Target: BD-FAE-like domain-containing protein from the PVC group, possibly a single domain of it.

Target sequence: MRPLTCLFALVLASTVAAQQPAKAKPEPTKLSSELTSSLDAHPALVYATYGEREMLLDLWRPKAAGNPLPAIICIHGGGWFKGDRNSMANLAQALAAKGYVTATISYRLSGEAKFPAAIQDCKAAVRFLRANAEKFGILSDSIGVTGLSAGGHLAALLSTSGGVKELEGEGGNADQSSAVQACVAMGAQSDLESARIGELSSKADDPFYRTFLGDSQKKIPQTYALASPRHHLEKTDPPLAFMAGELDDASTHADDARVDLEKLGIPTGLTLIPQAPHAFLGQQKAFDTCVSACDTFFNHHLKKTK

Starting minibinder: MFTKELMDDLFEYFDLEDEFKVAFAGAEDEEEKKRVKKEAKKELEEFEKEFEKKYPDFTLSNFHLPGYDGFFDSVEKQ

All structures and binding outcomes described here were predicted by computation, not measured.

## Mutant 1: F2→Y + Y68→R

F2→Y + Y68→R was predicted to be neutral, and the starting design remained the best design so far. In a binder loop, Y2 kept the contacts with target F81 and P207 and hydrogen-bonded to the D205 backbone, but no longer lay against D205 and D206. Binder R68 met target H278 as the tyrosine had, and binder D69 gained contact with target D249.

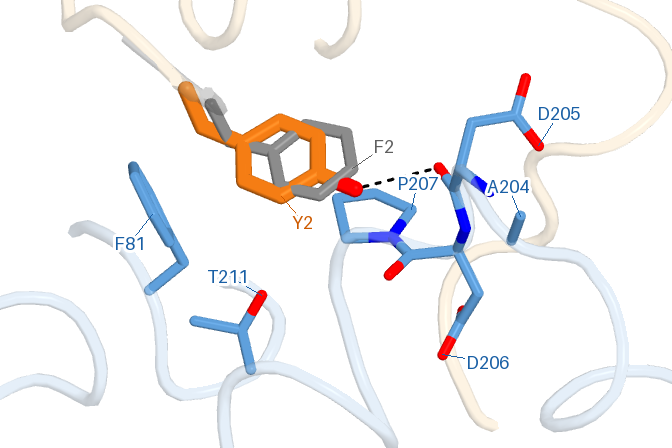
Binder swap F2→Y, with the old side chain in gray, the new one in orange, and target residues including F81, D205, D206 and P207 in blue. The close-ups each come from a single predicted structure, whose polar contacts are dashed; the discussion ignores those that don't recur across predictions.

## Mutant 2: M7→F + D9→N

M7→F + D9→N left predicted binding about the same and was not kept. In the binder's first helix, F7 covered the same hydrophobic patch as methionine, target F81, P207 and F208. Position 9 made no lasting contact either way. Binder F58 gained contact with target P207 and binder T59 a backbone hydrogen bond to target D205, while binder F2 lost target F81.

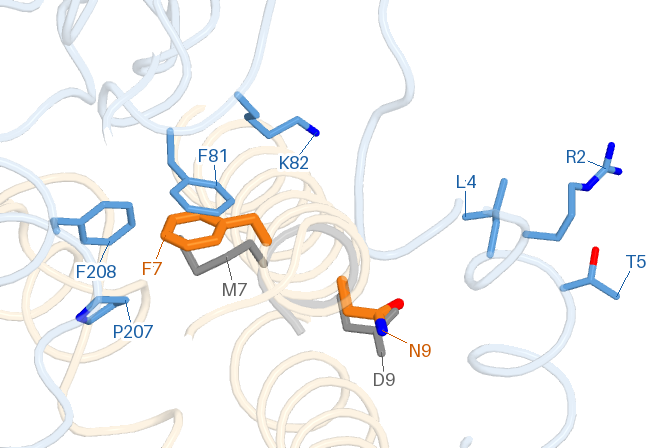
Binder swaps M7→F + D9→N, with target L4, F81, K82, P207 and F208.

## Mutant 3: D9→P + A25→S

D9→P + A25→S was predicted to weaken binding and was dropped. The contacts did not explain why: binder position 9 still had no stable partner, and S25 rested against target L247 as alanine had. Proline, which lacks a backbone amide hydrogen, may have disturbed the first helix, but neither swap was tested alone.

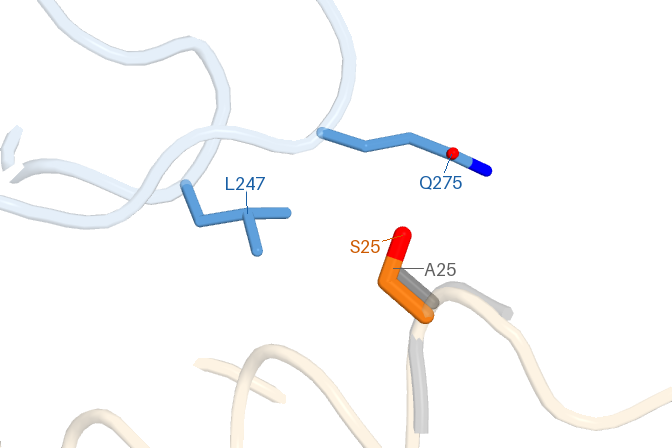
Binder swap A25→S, with target L247 and Q275.

## Mutant 4: E19→Y + N62→H

E19→Y + N62→H brought no clear predicted change and was set aside. Binder Y19, in the first helix, reached target A24, whereas glutamate had made no consistent contact. In the binder's long loop, N62 had only grazed target K203 and D205, while H62 lay against D205 and hydrogen-bonded to it. The added contacts did not make a better predicted binder.

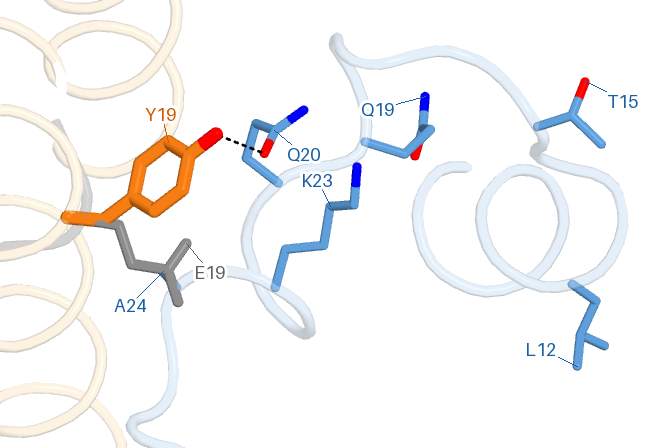
Binder swap E19→Y, with target Q20, K23 and A24.

## Mutant 5: E12→D + E19→P

E12→D + E19→P produced a large predicted loss and was discarded. Neither binder glutamate had held a stable contact, and D12 and P19 merely brushed target R2 and Q20, respectively. The cause may instead have lain within the binder's first helix, since aspartate favors helices less than glutamate and proline tends to kink them.

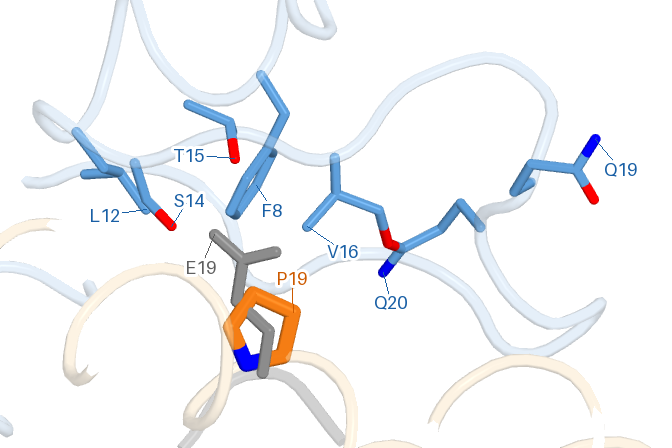
Binder swap E19→P, with target T15, V16, Q19 and Q20.

## Mutant 6: D8→Q + F11→Y

D8→Q + F11→Y was predicted to impair binding severely and was rejected. In the binder's first helix, uncharged Q8 lost the salt bridge to target K82. Binder Y11 retained the contacts with target G78, K82 and F208 and added a hydrogen bond to the G79 backbone. New contacts elsewhere, including a salt bridge from binder E19 to target K25, did not compensate. Either the missing charge pair or the cost of burying a hydroxyl could have been responsible.

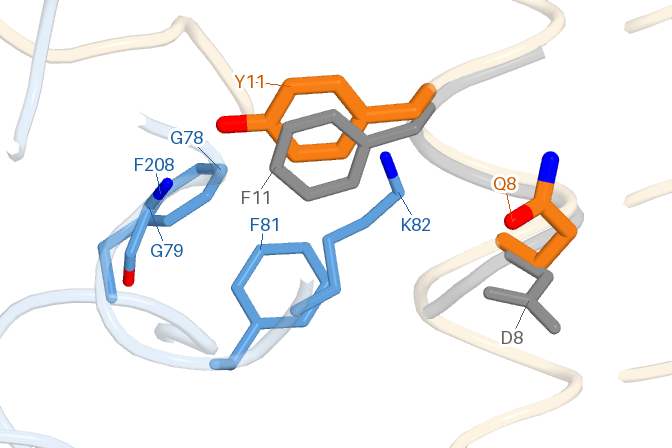
Binder swaps D8→Q + F11→Y, with target G78, G79, K82 and F208.

## Mutant 7: D18→R + D57→L

D18→R + D57→L was a far poorer predicted binder and was not kept. Binder D18, in the first helix, had touched target P277 and hydrogen-bonded to the A279 backbone, while the binder's loop residue D57 had no regular partner. The mutant could not be placed reliably on the target. A long, positive arginine probably could not replace a short hydrogen-bond acceptor, though L57 may also have contributed.

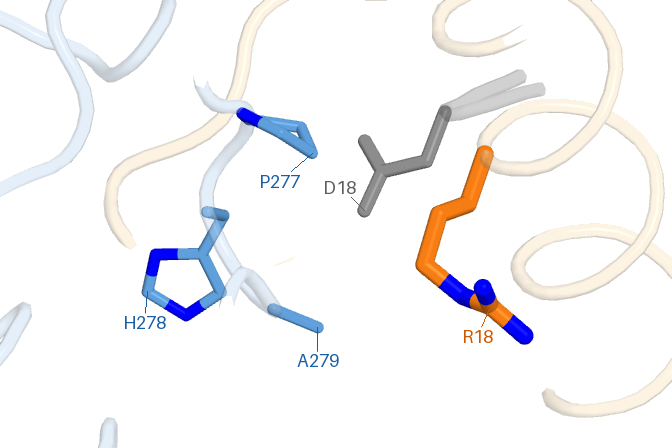
Binder swap D18→R, with target P277, H278 and A279.

## Mutant 8: D9→E + V22→M

With D9→E + V22→M, predicted binding was essentially unchanged, so the best design so far stood. Binder E9 formed no lasting contact. Further along the first helix, M22 kept valine's contact with target P277 and extended to P26 and Q283. The binder shifted, its T59 backbone bonding to target D205 and its F63 meeting target D206, without net predicted benefit.

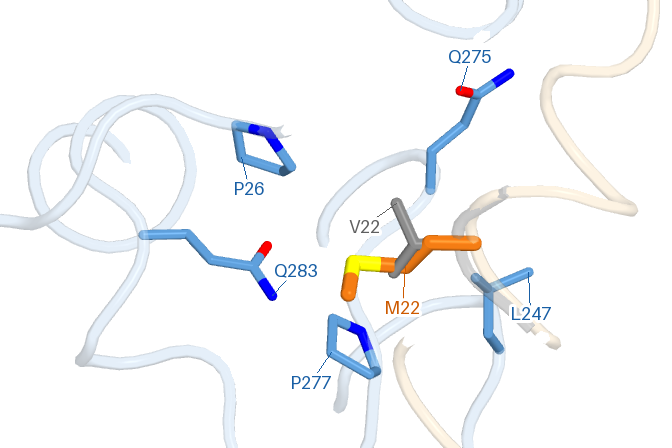
Binder swap V22→M, with target P26, P277 and Q283.

## Mutant 9: D18→M + A25→S

D18→M + A25→S was predicted to be strongly deleterious and was dropped. No dependable bound arrangement emerged, so the new contacts were unknown. Methionine lacked the carboxylate that probably tied binder D18 to the target's A279 backbone, and serine made the position facing target L247 more polar. Both positions had been changed in earlier predicted losses, leaving both swaps suspect.

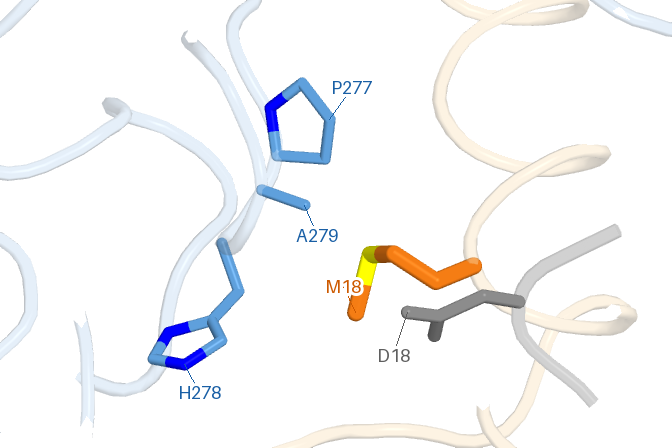
Binder swap D18→M, with target P277, H278 and A279.

## Mutant 10: F14→Y + D18→Y

F14→Y + D18→Y was predicted to weaken binding greatly and was discarded. Its position on the target was uncertain. Binder F14 had lain against target F208, a nonpolar contact that a hydroxyl might disturb, and Y18 put a bulky ring where aspartate had met target P277 and A279. Three chemically different replacements of binder D18 had now accompanied the same result, which implicated that position without isolating it.

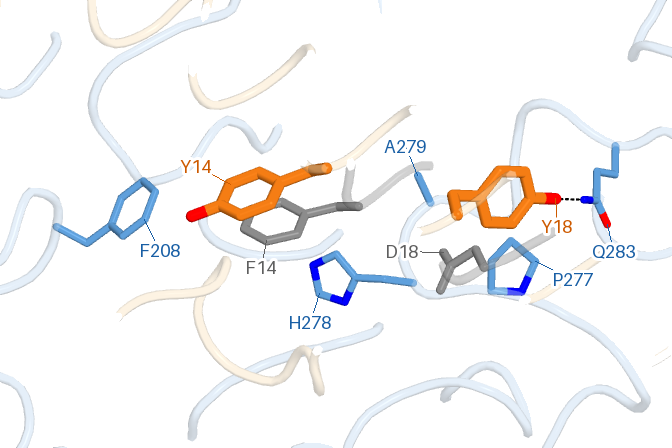
Binder swaps F14→Y + D18→Y, with target F208, P277, H278 and A279.

## Mutant 11: D9→V + K54→W

D9→V + K54→W gave a predicted loss and was not carried forward. Neither original residue had engaged the target consistently. Binder V9 now touched target T5 and F8, second-helix W54 met target L4 and L7, and binder F47 reached target L12. These extra contacts with the target's largely hydrophobic N-terminal stretch did not account for the loss.

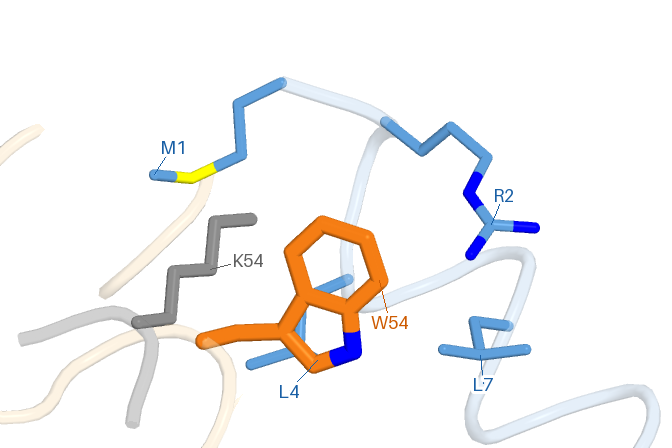
Binder swap K54→W, with target M1, R2, L4 and L7.

## Mutant 12: M7→I + E50→K

M7→I + E50→K was predicted to be neutral and was not adopted. The binder shifted, and its shorter, branched I7 kept target F81 but exchanged P207 and F208 for K82. Position 50, in the binder's second helix, had no stable target contact with either charge.

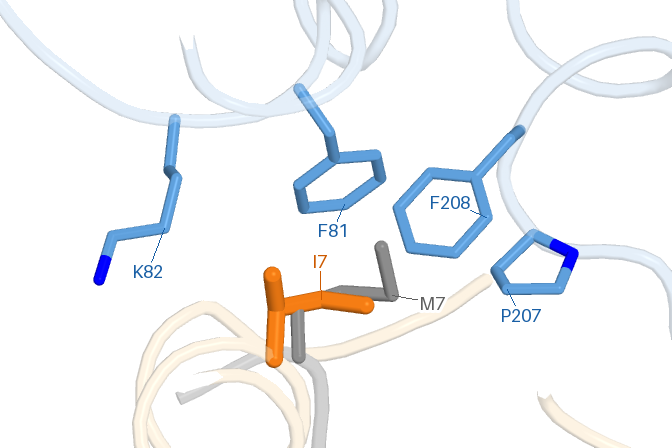
Binder swap M7→I, with target F81, K82, P207 and F208.

## Mutant 13: V22→M + H64→N

V22→M + H64→N made a poorer predicted binder and was dropped. The binder moved, and M22 again reached target P26, P277 and Q283. In the binder's loop, H64 had rested on target L200, whereas N64 only skimmed L200 and F208. Because M22 had been tolerated in mutant 8, losing the histidine ring was the likelier cause.

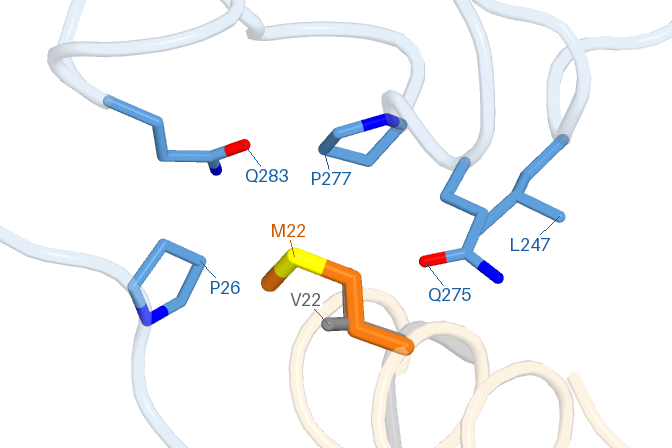
Binder swap V22→M, with target P26, L247, P277 and Q283.

## Mutant 14: M7→I + F58→Y

M7→I + F58→Y was predicted to strengthen binding, and both swaps were carried forward in the new best design so far. Binder I7 kept target F81 and P207 while trading F208 for K82, and loop residue Y58 lay against target D205 as phenylalanine had. The binder shifted, and its P66 backbone gained a hydrogen bond to target Q189. The contrast with mutant 12 suggested a role for Y58, whose hydroxyl may suit a polar neighbor, but E50→K could have masked a benefit of I7 there.

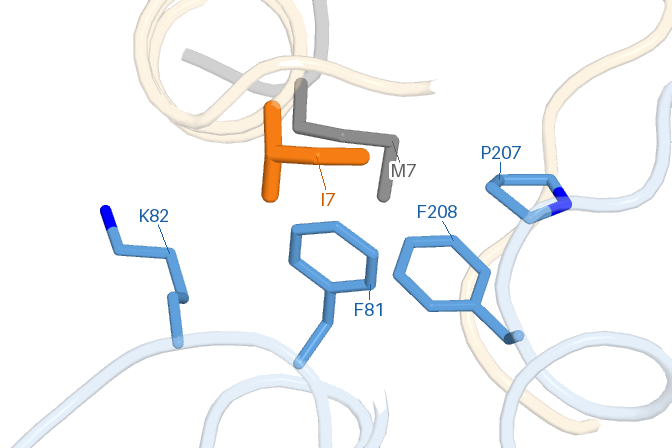
Binder swap M7→I, with target F81, K82, P207 and F208.

## Mutant 15: A23→E + Y68→H

A23→E + Y68→H gave a large predicted gain over mutant 14, and both swaps were kept. Binder E23, in the first helix, made glancing contact with target K23, where alanine had no stable partner. Binder H68 retained the loop's contact with target H278. The binder shifted again: its D69 settled against target D249, its L10 left target F208, and its P66 lost the bond to target Q189. Attraction to the lysine or a better fit of the smaller ring may have helped, but the contacts did not clearly explain so large a gain.

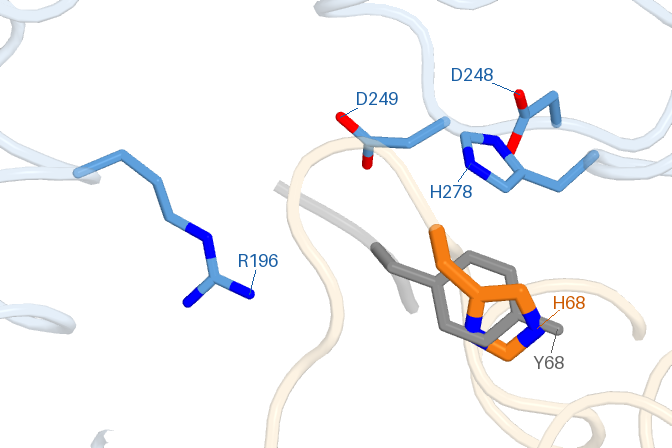
Binder swap Y68→H, with target R196, D248, D249 and H278.

## What the predictions favored

Mutant 15 was the best design overall. It carried M7→I + A23→E + F58→Y + Y68→H and was a far better predicted binder than the start, with a confidently modelled interface.

Final sequence: MFTKELIDDLFEYFDLEDEFKVEFAGAEDEEEKKRVKKEAKKELEEFEKEFEKKYPDYTLSNFHLPGHDGFFDSVEKQ

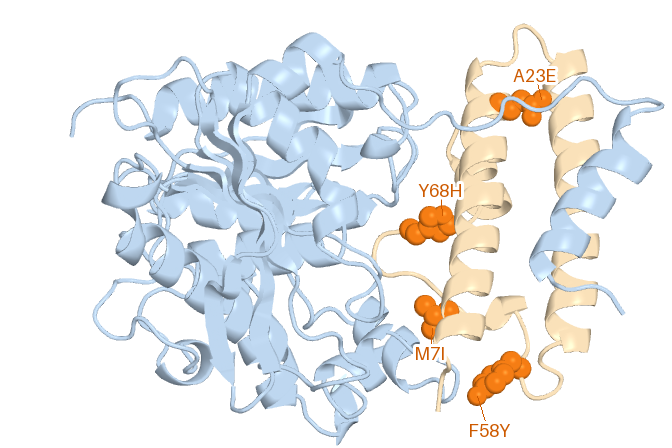
The whole final complex, with the target in pale blue, the binder in pale orange, and side chains that differ from the start as orange spheres.

The predictions favored nonpolar cover for target W80, F81, P207, F208 and Y209, supplied by binder F2, I7, F11, F14, F63, L65 and P66. Rings with polar groups lined the binder's loop, with Y58, H64 and H68 meeting target D205, L200 and H278, respectively.

They also favored acidic binder residues in particular places: a short aspartate at 18 beside target P277, and D8 paired with target K82. In the final complex, binder E19 and E43 formed salt bridges with target K23, and binder K77 formed one with target D249. The hydrogen bond from binder D18 to target A279 was absent there, so that bond alone may not explain the preference for aspartate.

Although swaps were only tested in pairs, the predictions argued against replacing binder D18, putting proline in the first helix, changing D8 and F11 together, or removing the H64 ring. Extra hydrophobic contact with the target's N-terminal stretch brought no predicted gain in the mutants that added bulky rings there.